Side-chain choices for a minibinder against a Limosilactobacillus fermentum protein

The target is an NAD(P)-binding domain-containing protein from Limosilactobacillus fermentum, possibly a single domain of it. Its site is mostly helical, with nonpolar side chains bordered by charged ones.

Target sequence: MKGKMVIKMQVRIIGGEKLVAPVAQALTEQGAAVTTTADFSGTLAPETTLVWLPNPLDPVGDLVADLVALVDRSPAPKRIVMHGVPGTADDASPEQVGAWFQTAGTSLVMEHLYAVKMIDELEHPYVIVRTPPVTGRGGNVKGEGEPIQQATVGQEETVALITTAVTTEQYVNQSVGLG

Starting binder, 67 residues: MRRGSSLAEFYEILYDLVKNSPELLRQMIRISERALADALARGTISREEAEAYRALIKKLEERLAEV

Co-folded model of the target and the binder:
Amino acid sequence: MKGKMVIKMQVRIIGGEKLVAPVAQALTEQGAAVTTTADFSGTLAPETTLVWLPNPLDPVGDLVADLVALVDRSPAPKRIVMHGVPGTADDASPEQVGAWFQTAGTSLVMEHLYAVKMIDELEHPYVIVRTPPVTGRGGNVKGEGEPIQQATVGQEETVALITTAVTTEQYVNQSVGLG
Amino acid sequence: MRRGSSLAEFYEILYDLVKNSPELLRQMIRISERALADALARGTISREEAEAYRALIKKLEERLAEV
């Protein structure tokens, strides 16, 4: 009976930060075929979930153009998942974000707001996973508009939330927070 | 379908945050110019939308000259 074959979930992780390895491991343990690259080179295989794990302070407003170009030259991705920052979903002020990341908060929020908007405008399913610095412990899941209440969150909790964003329908076309 | 309202939403969210900082205004202009150039090259923006976005960029440039 043709059509009963279950295709292994295809995931491409782009990034060079500390979350790449543990996210790749968690997804592999759940049966995904995971490819990891530092850049937006090449093309996506059909029905790939694209996972972008930038360093939070990367110039994501510029880099998202490379993500868009990759998507445009590839078969449609199944989903785009990005690790972002608070302040992009009415969940923290730019001043709070600046304090948490020890940077110019409005500049950081502007970069990420633009990146999120460009991803949304591609009109493929997506999830944004917002966290403060992943240098602490814990964190509670937050919806859009719910204040982020911790200056840092745990790596295990962040990996779990990103994995849920990749493997389930729970947060599709939403921005979900941790903290 | 992408329309001027989508670009207007980006402007409305950010303008009040950046309008008194030359550095933030320059950043917003750079990102906006990149977005417009990319959209034109990809053909994903209408002529009307592109003109609306150019007007928003010009408004940021005029504000930059004031601060």
């Amino acid at each position: 009976m043709k059509g009963k074959m279950v295709i292994k979930m295809q995931v491409r992780i782009i990034g060079g930060e500390k979350l790449v390895a543990p996210v790749a491991q968690a997804l592999t343990e759940q049966g995904a075929a995971v490819t990891t690259t530092a850049d937006f080179s090449g093309t996506l295989a059909p029905e790939t979930t694209l996972v972008w794990l930038p360093n939070p302070l990367d110039p994501v407003g510029d880099l998202v153009a490379d993500l868009v170009a990759l998507v445009d030259r590839s078969p449609a991705p199944k989903r785009i998942v990005m690790h972002g920052v608070p302040g992009t979903a009415d969940d923290a002020s730019p001043e709070q974000v600046g304090a948490w990341f020890q940077t110019a908060g409005t500049s950081l929020v502007m970069e990420h707001l633009y990146a999120v908007k460009m991803i949304d405008e591609l009109e493929h399913p997506y999830v944004i996973v917002r966290t403060p610095p992943v240098t602490g412990r814990g964190g509670n899941v937050k919806g859009e508009g719910e204040p982020i209440q911790q200056a840092t969150v745990g790596q295990e909790e962040t990996v779990a939330l990103i994995t849920t964003a990749v493997t389930t329908e729970q947060y599709v076309n939403q921005s979900v927070g941790l903290g | 379908m992408r329309r001027g309202s989508s670009l207007a939403e980006f402007y409305e969210i950010l303008y009040d945050l950046v309008k008194n900082s030359p550095e933030l205004l320059r950043q917003m202009i750079r990102i906006s110019e990149r977005a417009l150039a990319d959209a034109l090259a990809r053909g994903t923006i209408s002529r009307e939308e592109a003109e609306a976005y150019r007007a928003l960029i010009k408004k940021l440039e005029e504000r930059l000259a004031e601060v």

All structures and binding outcomes here are computer predictions, with nothing measured. At the start, binder helices 1 and 2 lie against target M110 and Y114, and the N-terminal loop reaches target K117. Each candidate is made from and compared with the best design so far. Residues belong to the binder unless marked as the target's.

What happens with L17V+R34K?

Prediction: Binding is greatly reduced in the calculation. L17 in helix 1 rests on target P94, and R34 in helix 2 forms a salt bridge with target D62. Both replacements keep the general chemistry but shorten the reach. The candidate cannot be placed reliably, and neither edit can be singled out.

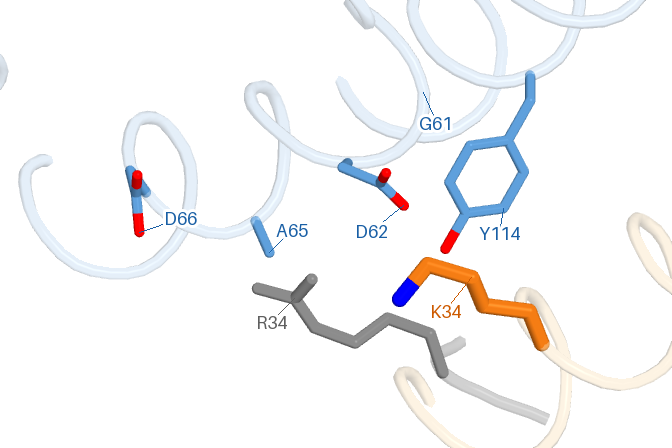
R34K near target D62 and Y114, with the old side chain gray, the new one orange and target residues blue. These views use one predicted model apiece and draw its polar contacts as dashes; the text follows the consensus of the predictions, so the two can differ.

How does Q27L+M28Y fare?

Prediction: It scores below the start, with no dependable pose. In helix 2, Q27 hydrogen-bonds to target S107 and E111, while M28 leans on target M110. Leucine cannot supply those bonds, and tyrosine may fit poorly in place of flexible methionine.

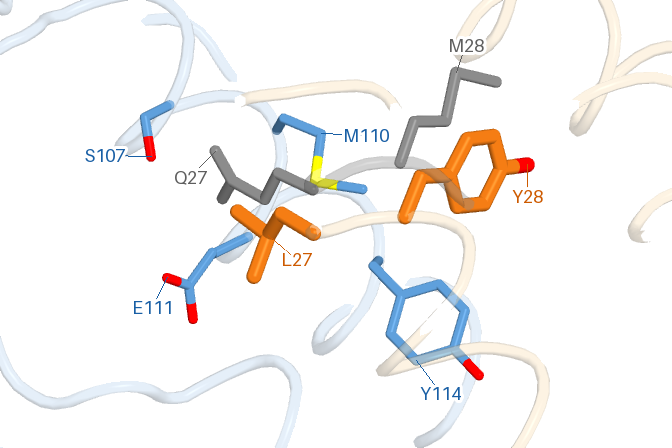
Q27L+M28Y beside target S107, M110, E111 and Y114.

What does L14D+Q27I do?

Prediction: The calculation strongly disfavors it and leaves its placement uncertain. Aspartate puts a charge where L14 in helix 1 meets nonpolar target M110, and isoleucine removes the hydrogen-bonding amide of Q27. Either could be costly.

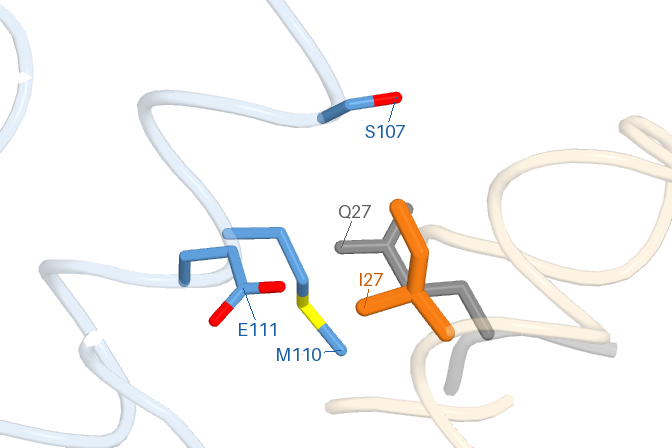
Q27I with target S107, M110 and E111.

What is the effect of R34N alone?

Prediction: Modelled binding is essentially unchanged, so the start is kept. The salt bridge to target D62 dwindles to a glancing contact. The binder shifts, losing some bonds from S6 and Q27, while M1 gains a backbone bond to target T88 and R3 meets target Y126 and N173. These gains may offset the losses.

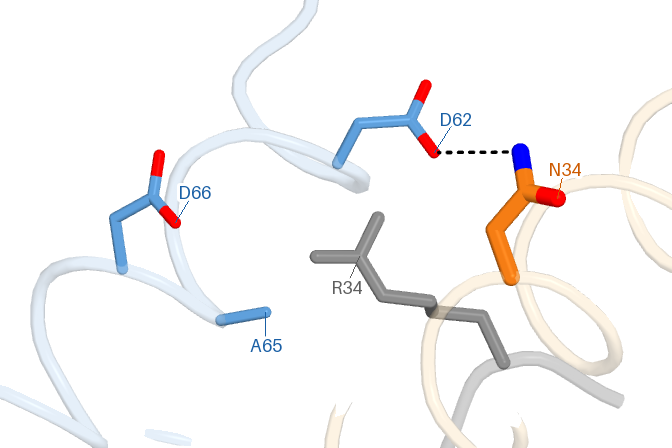
R34N near target D62, A65 and D66.

How does S5F, in the N-terminal loop, compare?

Prediction: It is predicted to bind better and is carried forward. S5 has no lasting target contact, whereas F5 hydrogen-bonds through its backbone to target K117. The pose shifts, linking M1, R3 and G4 to target T88, N173 and D120, respectively, though a few contacts elsewhere lapse. The benefit may come from loop placement, since the ring itself shows no packing on the target.

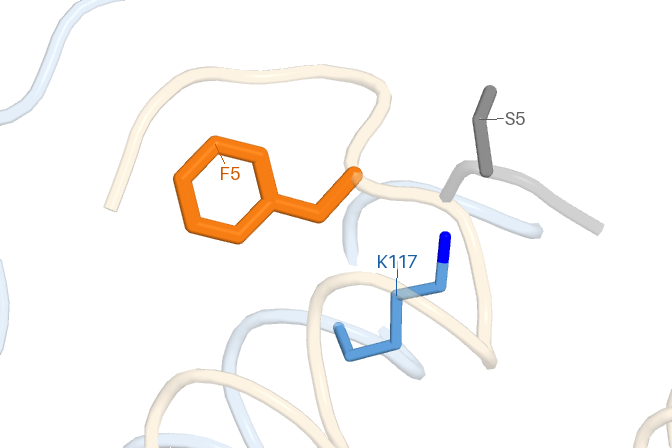
S5F near target K117, with the old binder superimposed on the new pose.

What follows from S6D+R34I?

Prediction: The pair scores far below the S5F design and yields no trustworthy pose. Isoleucine cannot reproduce the R34 salt bridge to target D62 or its hydrogen bond to the backbone of target G61. Loop residue S6 only grazes target K117, but aspartate there might be repelled by nearby acidic residues. The two effects cannot be separated.

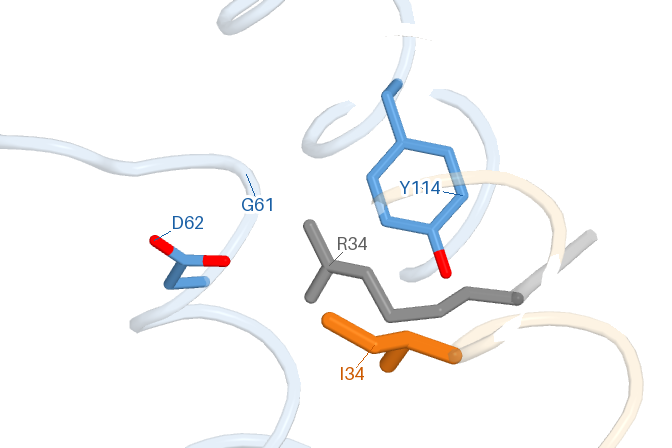
R34I with target G61, D62 and Y114.

Where does F5L+F10E rank?

Prediction: Computed binding is greatly improved, making this the best design so far. L5 loses the backbone bond to target K117. In helix 1, F10 touches target L113 and Y114, while E10 keeps only the former. L7 now settles against both, and Y11 bonds to the backbone of target M110, although R3, G4 and L14 lose contacts. Removing the rings may let helix 1 seat differently, but neither edit alone can take the credit.

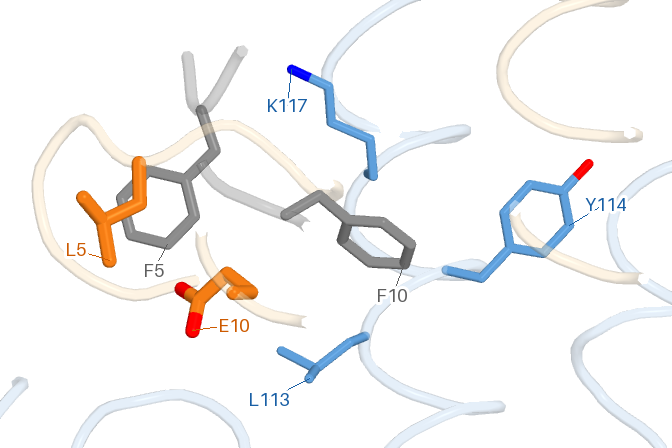
F5L+F10E with target L113, Y114 and K117.

What comes of G4R+D38F?

Prediction: It scores about level and is not kept. Where G4 has no stable contact, R4 hydrogen-bonds to target Y126 and pairs with target E144. In helix 2, F38 trades the D38 hydrogen bond to target Y114 for packing on target V68, still touching target M118. The contacts do not explain why these additions bring no net gain.

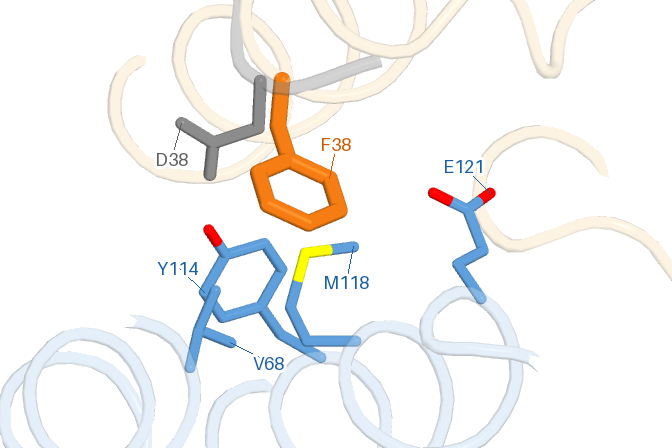
D38F among target V68, Y114, M118 and E121.

How does the design respond to R3K?

Prediction: Expected binding barely moves, and R3 stays. In this design, the loop arginine merely brushes target E144, and lysine finds no regular partner. The charge is preserved, and there seems little to lose.

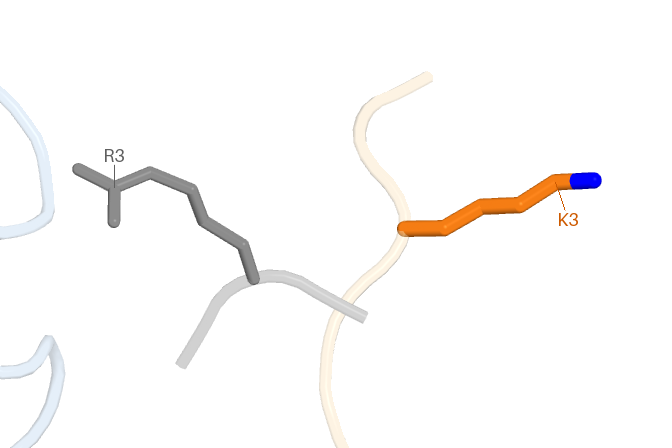
R3K, with the old binder overlaid on the new pose and no target residue close enough to draw.

What is the outcome of L14F+A35G?

Prediction: It is predicted to bind much worse, with no reliable placement. L14 sits at the edge of contact with target P94, M110 and L113, where a ring may be too bulky. Glycine removes the A35 methyl group that rests on target Y114 and may also loosen helix 2.

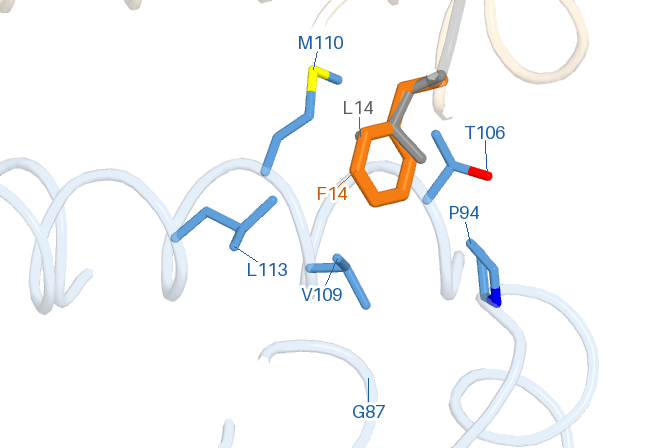
L14F near target P94, M110 and L113, with the candidate superimposed on the earlier design's pose.

How does L5S+I13K perform?

Prediction: The calculation favors it, and both edits are carried forward. Neither L5 nor I13 holds a steady target contact. The restored S5 bonds through its backbone to target K117, and K13 in helix 1 forms a salt bridge with target D90. R3 also engages target H124, Y126 and N173. Charge pairing and a better seated loop could both contribute.

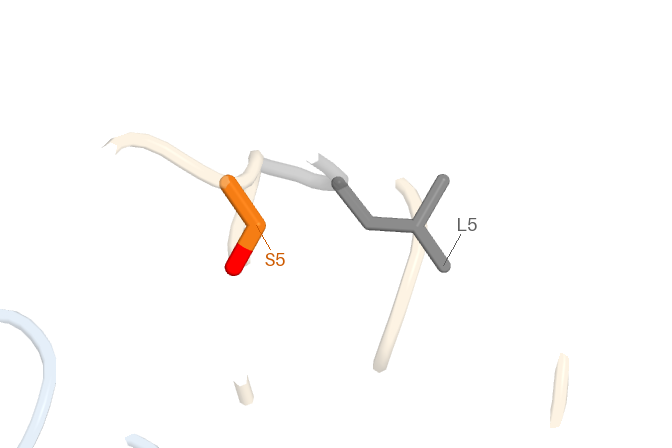
L5S, with no target residue near enough to be shown.

What does E10K+I31Y change?

Prediction: Modelled binding stays about the same, so neither edit is adopted. K10 touches target L113 and removes the like-charge pairing of E10 with target D90. In helix 2, Y31 keeps the I31 contacts with target M110 and Y114 and adds target G61 and E111. However, M1 loses contacts and D38 approaches acidic target E121, which may cancel any benefit.

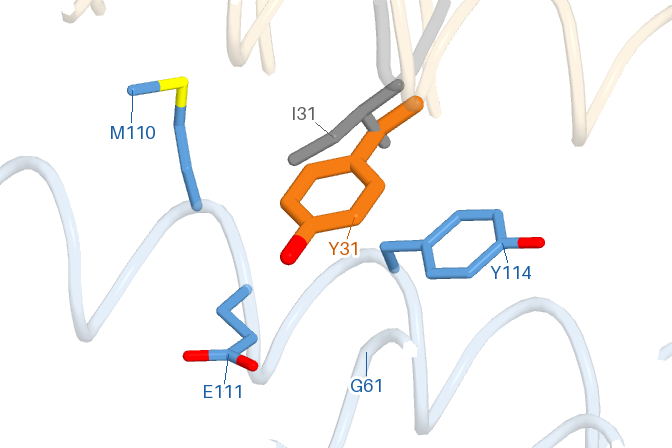
I31Y with target G61, M110, E111 and Y114.

What happens with the combination R3K+R34N?

Prediction: It falls far below the best design so far in the calculation, and no clear pose emerges. Each edit is neutral alone in an earlier design, but R3 now forms a salt bridge with target D120 and hydrogen bonds with target H124 and N173, a network lysine is unlikely to match. R34 holds target D62 and Y114. Perhaps R3 matters more now, or one arginine compensates for losing the other.

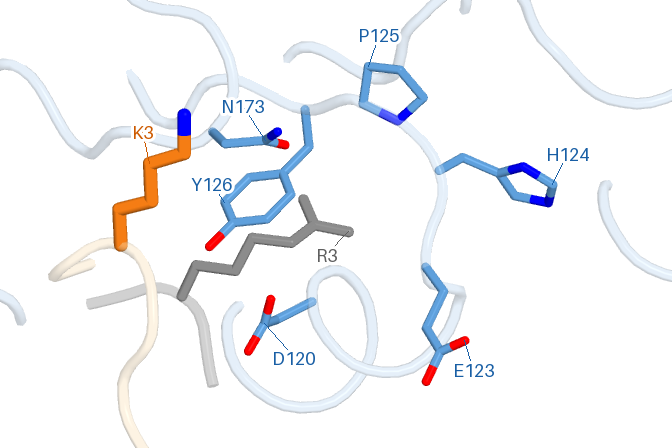
R3K near target D120, H124, Y126 and N173.

Where does E33K+T44R stand?

Prediction: The calculation shows no real preference, and the pair is left out. Position 33 in helix 2 makes no sustained target contact with either charge. In the following loop, T44 skims target E121 and E123, while R44 forms a salt bridge with the latter. Such a bridge may be worth little if exposed to water.

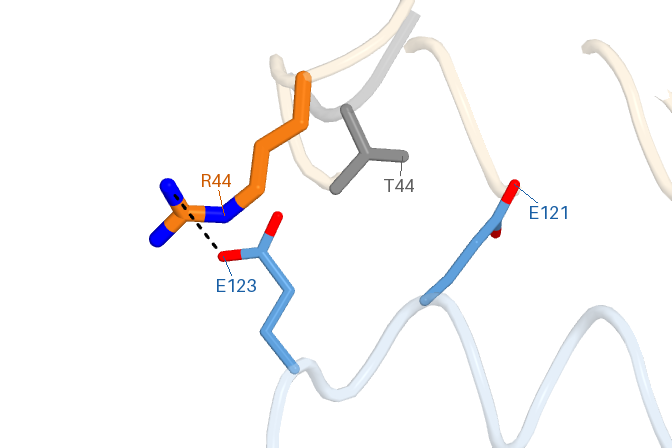
T44R beside target E121 and E123.

How does L17F+A39Q compare?

Prediction: Computed binding is roughly unchanged, and the edits are not retained. F17 keeps the L17 contacts with target P94 and E95 and extends to target T106. In helix 2, Q39 lies against target E121, which A39 hardly reaches. The larger side chains appear to fit without adding much.

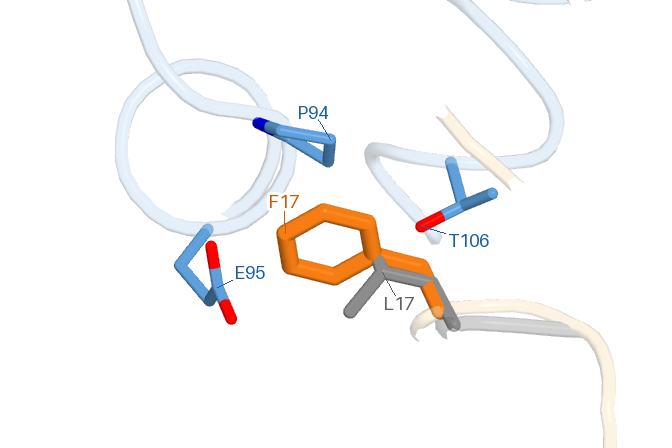
L17F with target P94, E95 and T106.

The overall best design is the one produced by L5S+I13K. With position 5 back to serine, it differs from the start only by F10E+I13K. It is predicted to bind far better than the start, with a confidently modelled interface.

Final sequence: MRRGSSLAEEYEKLYDLVKNSPELLRQMIRISERALADALARGTISREEAEAYRALIKKLEERLAEV

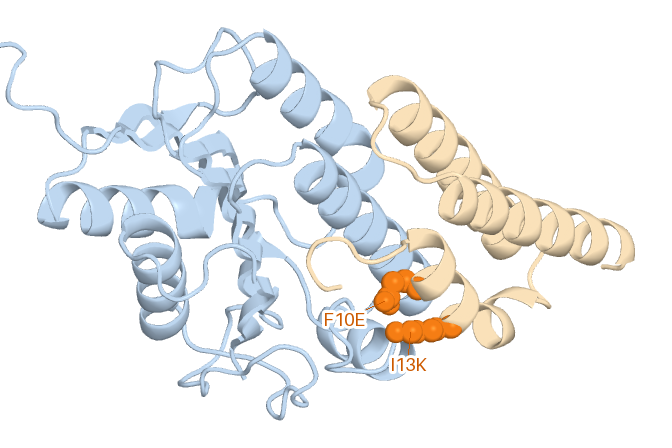
The whole final complex, target pale blue and binder pale orange, with the side chains changed by F10E+I13K as orange spheres.

The predictions favor a binder that covers target M110, L113 and Y114 with nonpolar or aromatic side chains, here L7, Y11, L24, M28, I31 and A35, with leucine or phenylalanine at 17 against target P94. Around this patch they favor polar partners: an amide at 27 for target S107 and E111, and positive charges at 13, 34 and 42 for target D90, D62 and D72, respectively. The N-terminal loop contributes backbone bonds and an arginine at 3 beside target D120. Position 10 needs no ring and accepts either charge in the combinations tried.

The cautions all come from paired edits, so they are tentative. The predictions disfavor candidates with aspartate or a ring at 14, a nonpolar residue at 27, or glycine at 35. Replacing R34 is tolerated as R34N alone but strongly disfavored in every pair tried, including the one that also removes R3. Extra bulk or salt bridges around the rim do not reliably improve predicted binding.